The target was a WYL domain-containing protein from Bacillaceae.

Target sequence: MINFIKRACDNKTPIQIIYIDNDHQISQRTIEVLAISQTTVKAYCYTKCQFRQFKLSNILSVGSIKQGRVS

Starting antibody Fv, with heavy (H:) and light (L:) chains each numbered sequentially: VH: EVQLVESGGGLVKPGGSLRLSCAASGFTLNNRLTNWVRQAPGKGLEWVGRIISLPNFSPTDYAAPVKGRFTISRDDSKNTLYLQMNSLKSEDTAVYYCTTIPIYRTEDNDPAYWGQGTLVTVSS VL: QSVLTQPPSVSGAPGQRVTISCTGSSSNIGGGGSVYWYQQLPGTAPKLIIYGNSKRPSGVPDRFSASKSGPSASLAITGLQAEDEADYYCQSYDDNLDNPEVFGTGTKVTVL

This is the structural model for those sequences.
Amino acid sequence: MINFIKRACDNKTPIQIIYIDNDHQISQRTIEVLAISQTTVKAYCYTKCQFRQFKLSNILSVGSIKQGRVS
Amino acid sequence: EVQLVESGGGLVKPGGSLRLSCAASGFTLNNRLTNWVRQAPGKGLEWVGRIISLPNFSPTDYAAPVKGRFTISRDDSKNTLYLQMNSLKSEDTAVYYCTTIPIYRTEDNDPAYWGQGTLVTVSS
Amino acid sequence: QSVLTQPPSVSGAPGQRVTISCTGSSSNIGGGGSVYWYQQLPGTAPKLIIYGNSKRPSGVPDRFSASKSGPSASLAITGLQAEDEADYYCQSYDDNLDNPEVFGTGTKVTVL
């Protein structure tokens, strides 16, 4: 997972993620990764049209936009 | 009418295996986060593992004491989750509960259901 | 495994108010983890009484209330009744992948 996100960041390629928030709510997000730390991903979230930080521990799966399936 | 029922508990010797079931009626386990939680006699609640039942995959997570020995799986055709317990130890003796919450909350969602539990005893 | 710390017991007379603390850390309650509260009557399975930090499910009396501040949460029971004698557990989401669901140590409420 982390290597997929790093590659997407380096290539400036938007990805899809399945994300669980701190209230156990699941969402699918389309994001462009801007920066990665050991615990967070800084991204522009196309789904909500805003910049956000995502906790790596809360990213359940990642995938390419063209394949449609996120794992 | 809504019910969540564990079954499959019993007495087993150390090193043995059991498979627990968590069956839902009156609602679907799809699109829910389900935890397995255990309670040793006279003790508090201990998280065992979870499964998030998404349409095409089911990520699972496990507590350190059971990782590699326990596996959670789902059978959508039976609206049932399973906890496969291998290499059982005496410290695994407990009442095992499944408890579930919705992952897409709506106005009328019940936020959590608990089963009544099934007793697992690991003893020589 | 991470735990949320609760007092082992609290007690009160009928009609009184009792409170139960639930102390976590920056990886759970302090980091925005939503708090759930469960009541376990003697010999029964746990039952949800609070979710989303402070919301009551349908059928739970309004004498149960809850809040959180920083890394800590609190459950209050007002108008204490004999049927409230039970064990109470808090739970939160934790950022650690190895233990993402963290439970409290449990509090026995005794009605005097």

Every structure and outcome described here came from computation, and none from a binding experiment.

## Mutant 1

H:Leu33 to Val was paired with H:Arg50 to Trp. The leucine had rested against target His24, while the arginine grazed target Ile20 and Leu60. Predicted affinity was lower, and the starting design remained the incumbent. The mutant could not be placed reliably on the target, leaving the cause open.

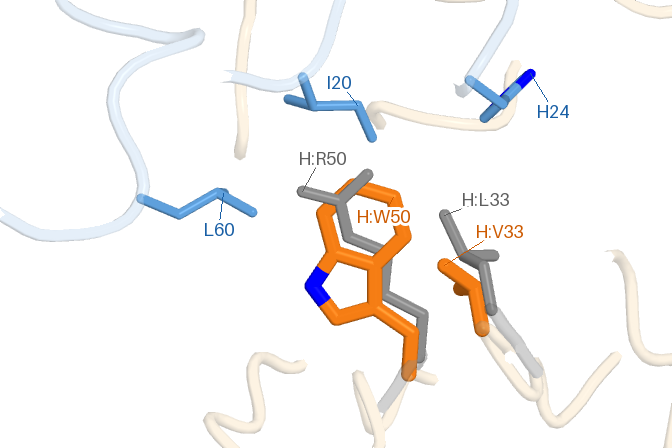
H:Leu33 to Val and H:Arg50 to Trp, overlaid on the incumbent's pose, with old side chains gray, new ones orange and target Ile20, His24 and Leu60 blue. Only one of the repeated predictions is pictured each time, with dashes for its possible hydrogen bonds; the discussion ignores those that don't recur across predictions.

## Mutant 2

H:Arg105 to Ser changed a CDR-H3 residue that lay against target Gln25 and made a backbone hydrogen bond to it. The mutation was predicted to diminish binding and was dropped. No dependable structure emerged, but serine was probably too short to replace arginine's side-chain contact.

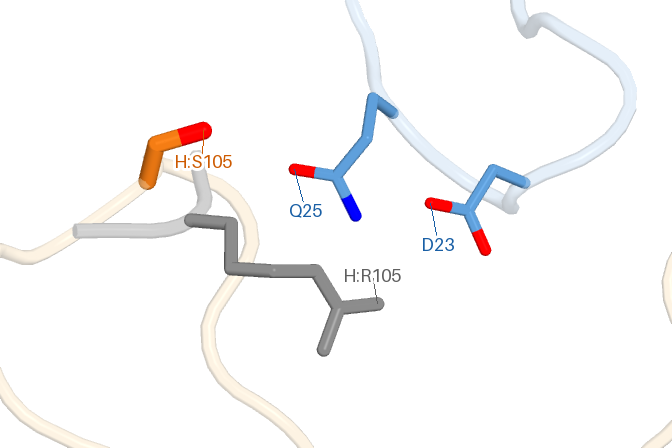
H:Arg105 to Ser, overlaid near target Asp23 and Gln25.

## Mutant 3

H:Ile52 to Met came with L:Tyr93 to Leu. The isoleucine had touched target Leu60; the tyrosine had contacted target Asn22, His24 and Asn58, hydrogen bonding to the last. The pair was predicted to boost binding, and this mutant became the incumbent.

H:Met52 reached both Ile26 and Leu60 of the target, while L:Leu93 kept Asn22 and His24 but lost Asn58. Elsewhere, H:Leu54 gained contact with target Ile26, and H:Leu33 drew away from target His24. Better coverage of the hydrophobic strand residues may have outweighed the lost hydrogen bond, though neither mutation was tested alone.

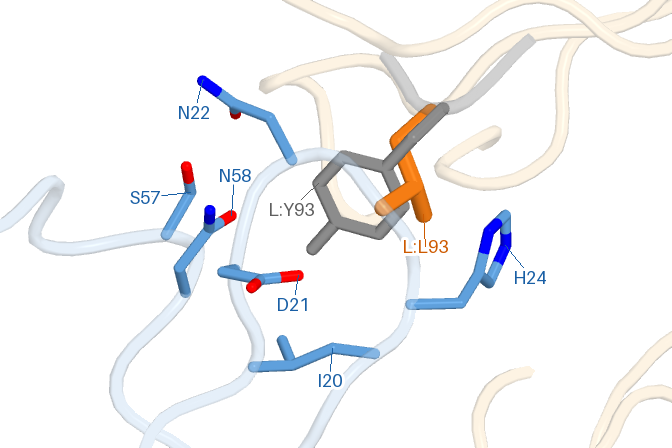
L:Tyr93 to Leu among target Ile20, Asn22, His24 and Asn58.

## Mutant 4

H:Arg105 to Thr replaced an arginine that now formed a salt bridge with target Asp23, besides its backbone bond to Gln25. A large predicted loss followed, and the incumbent stayed. The binding geometry was uncertain, but threonine, like serine, lacked the reach and charge that Asp23 seemed to favor.

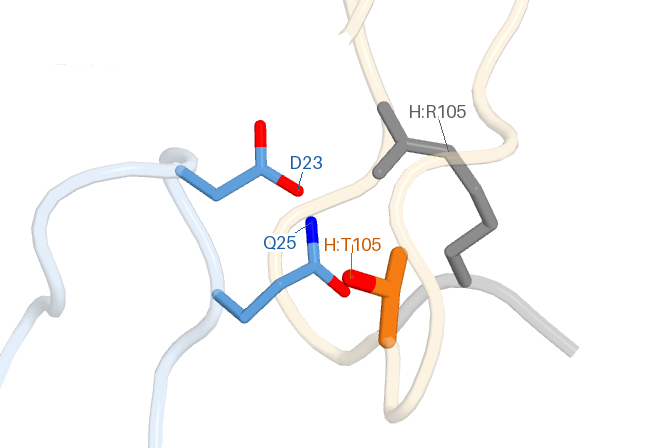
H:Arg105 to Thr, overlaid near target Asp23 and Gln25.

## Mutant 5

H:Leu54 to Trp enlarged a CDR-H2 side chain lying on target Ile18 and Ile26. Predicted affinity was much lower, so leucine was kept. The new contacts could not be trusted; possibly the rigid indole was too bulky for this hydrophobic spot.

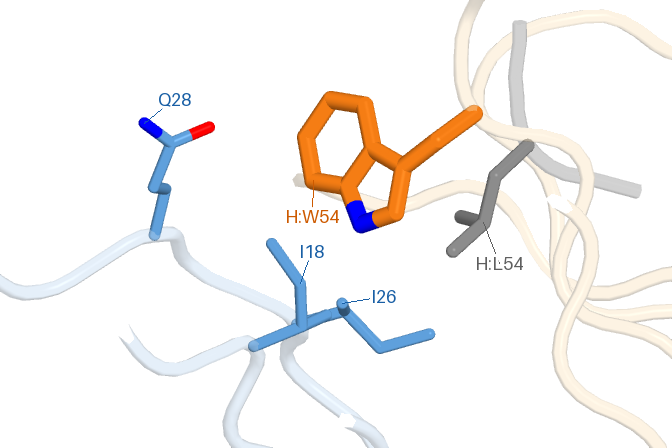
H:Leu54 to Trp beside target Ile18, Ile26 and Gln28.

## Mutant 6

H:Ile101 to Thr and L:Leu93 to Phe altered two neighbors of target His24, the leucine also touching target Asn22. Together they were predicted to diminish binding sharply and were discarded. Without a reliable complex, lost hydrophobic contact at H:101 and crowding at L:93 were both plausible.

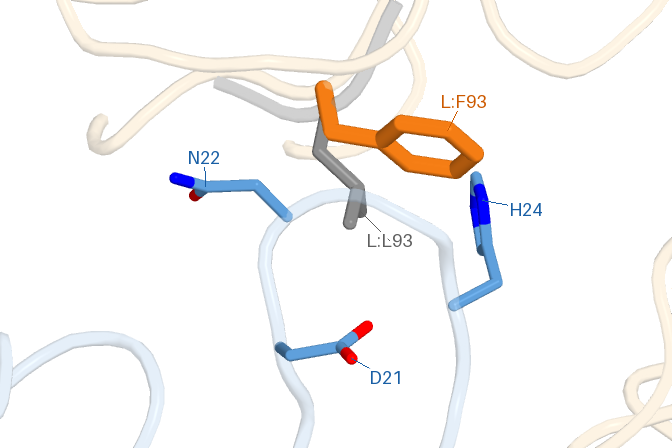
L:Leu93 to Phe, overlaid near target Asp21, Asn22 and His24.

## Mutant 7

L:Gly32 to Arg accompanied L:Leu97 to Ile. The glycine had brushed target Asn22, and the leucine had leaned on target Ser57. The predicted loss was large, and neither was retained. No clear binding mode emerged. Arginine may have strained CDR-L1, or isoleucine's earlier branching may have fitted poorly.

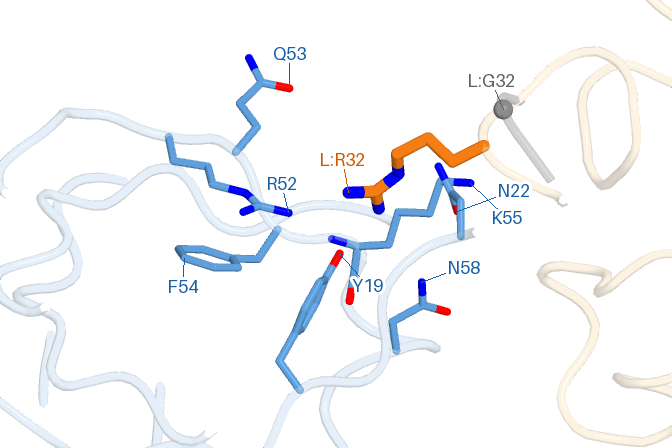
L:Gly32 to Arg, overlaid near target Asn22, Lys55 and Asn58.

## Mutant 8

H:Arg105 to Thr was combined with L:Gly33 to Asn. The arginine had engaged target Asp23 and Gln25, while the glycine only skirted target Asn22. Predicted affinity was far lower, and the incumbent stood. Contacts were unresolved, but the threonine alone had caused a large predicted loss, so this said little about the asparagine.

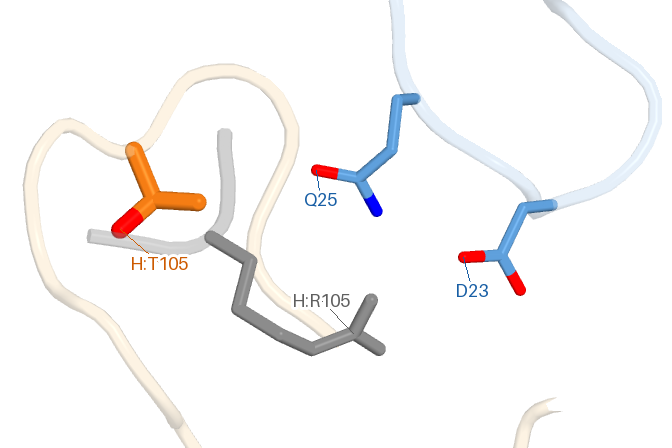
H:Arg105 to Thr, superimposed beside target Asp23 and Gln25.

## Mutant 9

H:Ile103 to Met was joined by L:Leu97 to Trp. The isoleucine had met target Ile26 through packing and a backbone-to-backbone hydrogen bond; the leucine had touched target Ser57. The pair was predicted to diminish binding greatly and was dropped. Placement was uncertain, and either the longer methionine or the bulkier tryptophan could have disturbed a close fit.

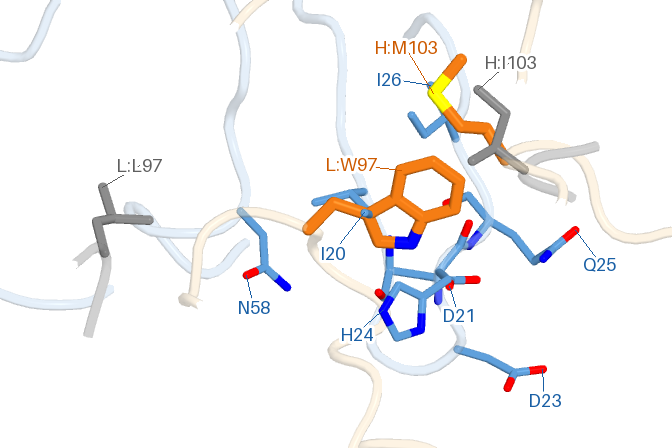
H:Ile103 to Met and L:Leu97 to Trp, overlaid near target Ile20, Gln25, Ile26 and Asn58.

## Mutant 10

L:Tyr36 to Ala and L:Glu101 to Asn changed two residues that each pressed against target His24 and hydrogen bonded to it. A large predicted loss left the incumbent in place. The model offered no trustworthy contacts, but shortening both side chains probably dismantled the histidine's polar surroundings.

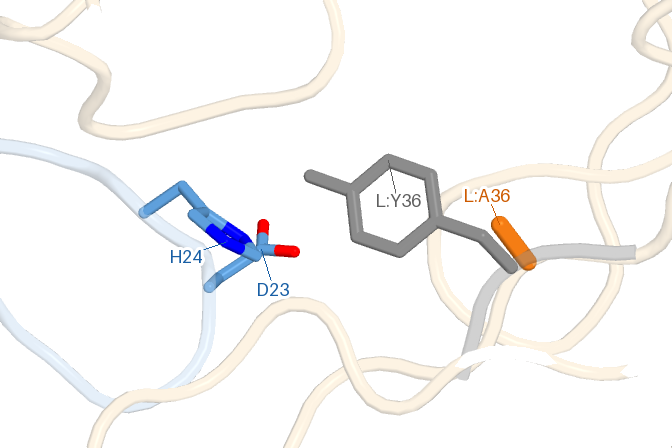
L:Tyr36 to Ala, overlaid near target Asp23 and His24.

## Mutant 11

H:Arg105 to Asn came with L:Gly31 to Gln. The arginine had bonded to target Asp23 and Gln25, and the glycine had a backbone hydrogen bond to target Lys55. Predicted affinity was much lower, and both were rejected. The structure was unreliable. Losing the salt bridge again was a likely cause, although the glutamine may have contributed.

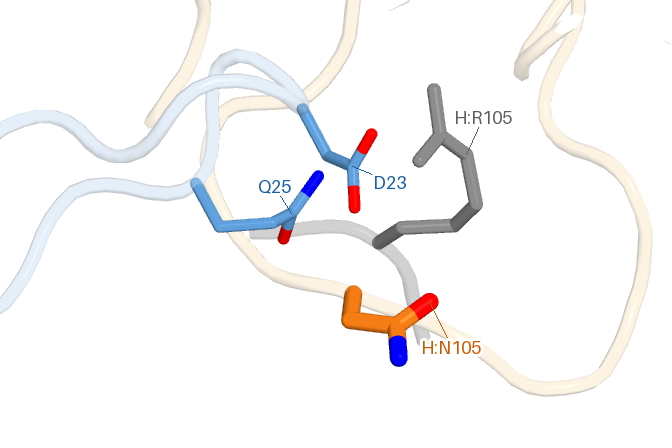
H:Arg105 to Asn beside target Asp23 and Gln25.

## Mutant 12

H:Leu54 to Phe and H:Phe57 to Val redistributed bulk within CDR-H2. The leucine had covered target Ile18 and Ile26, and the phenylalanine target Ile18, Leu60 and Ser61. The result was a large predicted loss, so neither carried forward. No firm pose was found; perhaps a ring at H:54 could not substitute for one at H:57.

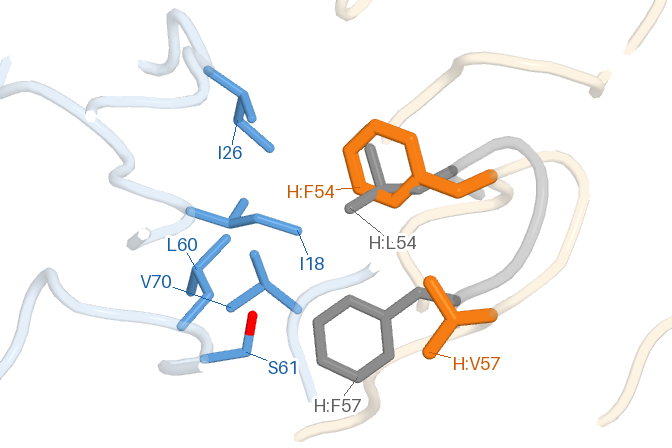
H:Leu54 to Phe and H:Phe57 to Val, overlaid near target Ile18, Ile26, Leu60 and Ser61.

## Mutant 13

L:Leu93 to Lys replaced a side chain touching target Asn22 and His24. This single mutation was predicted to boost binding greatly, giving a new incumbent.

Lysine kept both contacts, added target Ile20 and hydrogen bonded to target Asn58. H:Met52 meanwhile shifted from target Ile26 to Ile20. Lysine's slender chain probably supplied packing while its amine reached a polar partner. Leucine and phenylalanine could not make that bond, and tyrosine had made it with a bulkier, stiffer side chain.

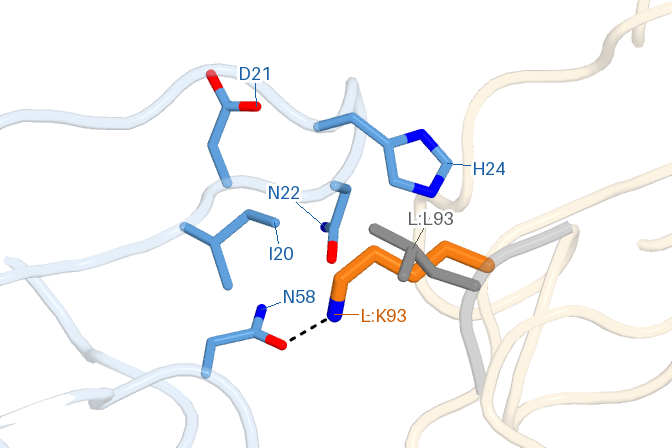
L:Leu93 to Lys among target Ile20, Asn22, His24 and Asn58.

## Mutant 14

H:Leu33 to Tyr enlarged a residue that only grazed target Ile20 and His24. Predicted affinity was far lower, and leucine stayed. Tyrosine made fuller contact with both residues, but L:Asp95 lost its backbone hydrogen bond to target Ser57. The ring may have nudged the target out of position, trading local packing for a poorer fit elsewhere.

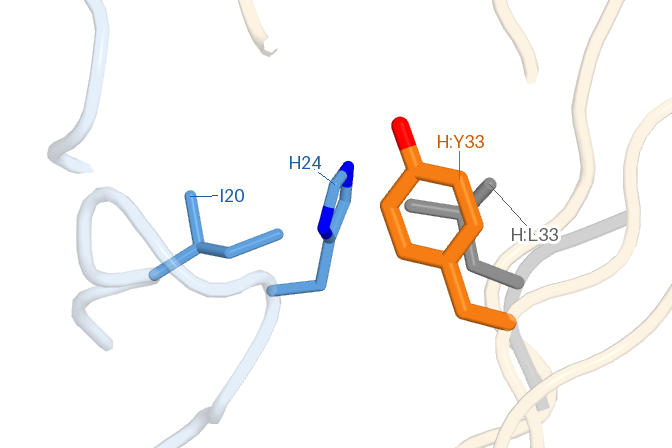
H:Leu33 to Tyr beside target Ile20 and His24.

## Mutant 15

L:Gly33 to Arg added a long, charged side chain where glycine had lightly touched target Asn22. It was predicted to diminish binding severely and was discarded. With no dependable pose, crowding or repulsion from nearby target Lys55 remained conjectures.

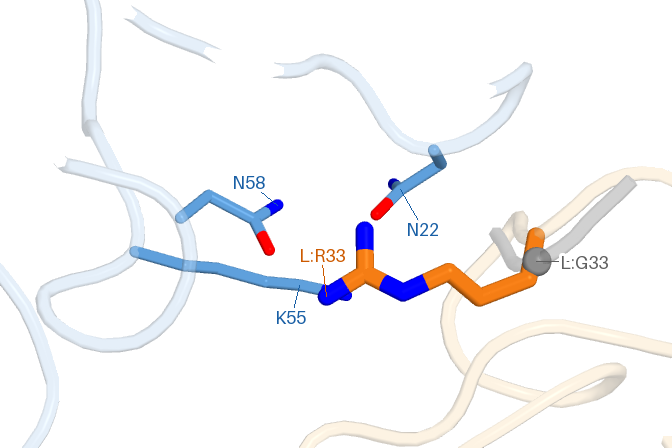
L:Gly33 to Arg, overlaid near target Asn22, Lys55 and Asn58.

## Mutant 16

H:Ile103 to Val was paired with L:Gly33 to Asn. The isoleucine had packing and backbone contacts with target Ile26, and the glycine sat at the fringe of target Asn22. A predicted gain made this mutant the incumbent.

Valine preserved both interactions with Ile26, while asparagine just brushed target Asn22 and Lys55. L:Gly31 lost a backbone hydrogen bond to target Asn22, and L:Lys93 lost contact with target Ile20. These changes did not explain the gain, and neither mutation could be credited alone.

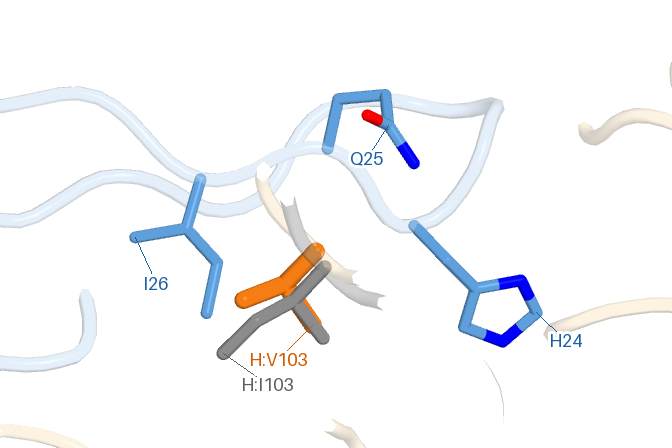
H:Ile103 to Val beside target His24, Gln25 and Ile26.

## Mutant 17

H:Phe57 to Trp came with L:Tyr36 to Phe. The phenylalanine had covered target Ile18, Leu60 and Ser61, and the tyrosine had contacted and hydrogen bonded to target His24. Predicted affinity was much lower, and the incumbent held.

Tryptophan kept the old contacts and added target Val70, while L:Phe36 still touched His24 but lacked the hydrogen bond. H:Met52 lost target Ile20, and H:Pro102 lost a backbone bond to target Gln25. The missing hydroxyl, displacement by the larger ring, or both may have been responsible.

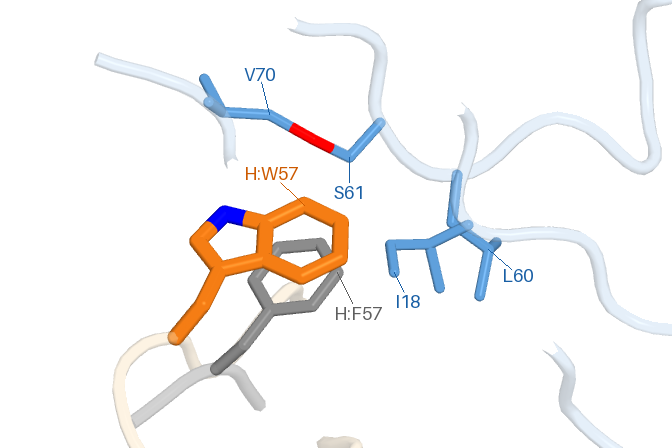
H:Phe57 to Trp beside target Ile18, Leu60, Ser61 and Val70.

## What the predictions favored

The best design was mutant 16, carrying H:Ile52 to Met, H:Ile103 to Val, L:Gly33 to Asn and L:Tyr93 to Lys. Its interface was modelled with confidence, and its predicted affinity was far higher than the starting design's.

Final sequence: VH: EVQLVESGGGLVKPGGSLRLSCAASGFTLNNRLTNWVRQAPGKGLEWVGRIMSLPNFSPTDYAAPVKGRFTISRDDSKNTLYLQMNSLKSEDTAVYYCTTIPVYRTEDNDPAYWGQGTLVTVSS VL: QSVLTQPPSVSGAPGQRVTISCTGSSSNIGGGNSVYWYQQLPGTAPKLIIYGNSKRPSGVPDRFSASKSGPSASLAITGLQAEDEADYYCQSKDDNLDNPEVFGTGTKVTVL

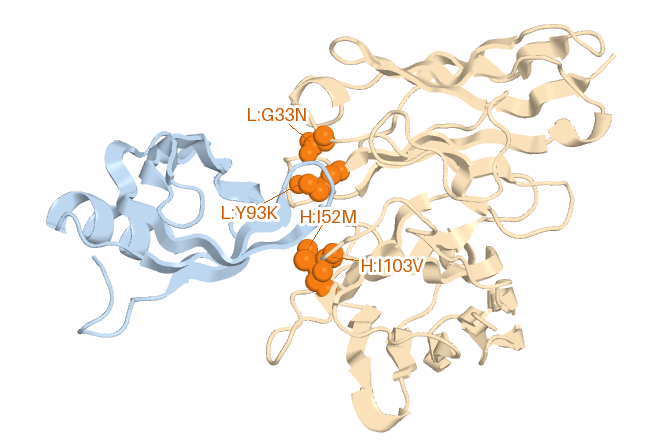
The final complex, with the target pale blue, the binder pale orange and side chains that differ from the start as orange spheres.

The predictions favored a binder that surrounded target His24, with hydrogen bonds from L:Tyr36 and L:Glu101 and hydrophobic contact from H:Ile101. The clearest single gain came from a long, flexible hydrogen bond donor at L:93, reaching target Asn58. Target Asp23 was best served by the positive charge of H:Arg105, alongside a hydrogen bond from L:Ser34. Nearby, L:Asp95 paired with target Lys55 and L:Leu97 rested on Ser57.

On target Ile18, Ile20, Ile26 and Leu60, the preference was for closely sized hydrophobic residues: H:Met52, H:Leu54, H:Phe57 and a compact H:Val103 that kept the backbone pairing with Ile26.

The predictions disfavored short neutral residues at H:105, large rings at H:33 or H:54, and arginine at L:33. Paired mutations also argued, less directly, against long side chains at L:31 and L:32 and against removing the hydrogen bonds to target His24.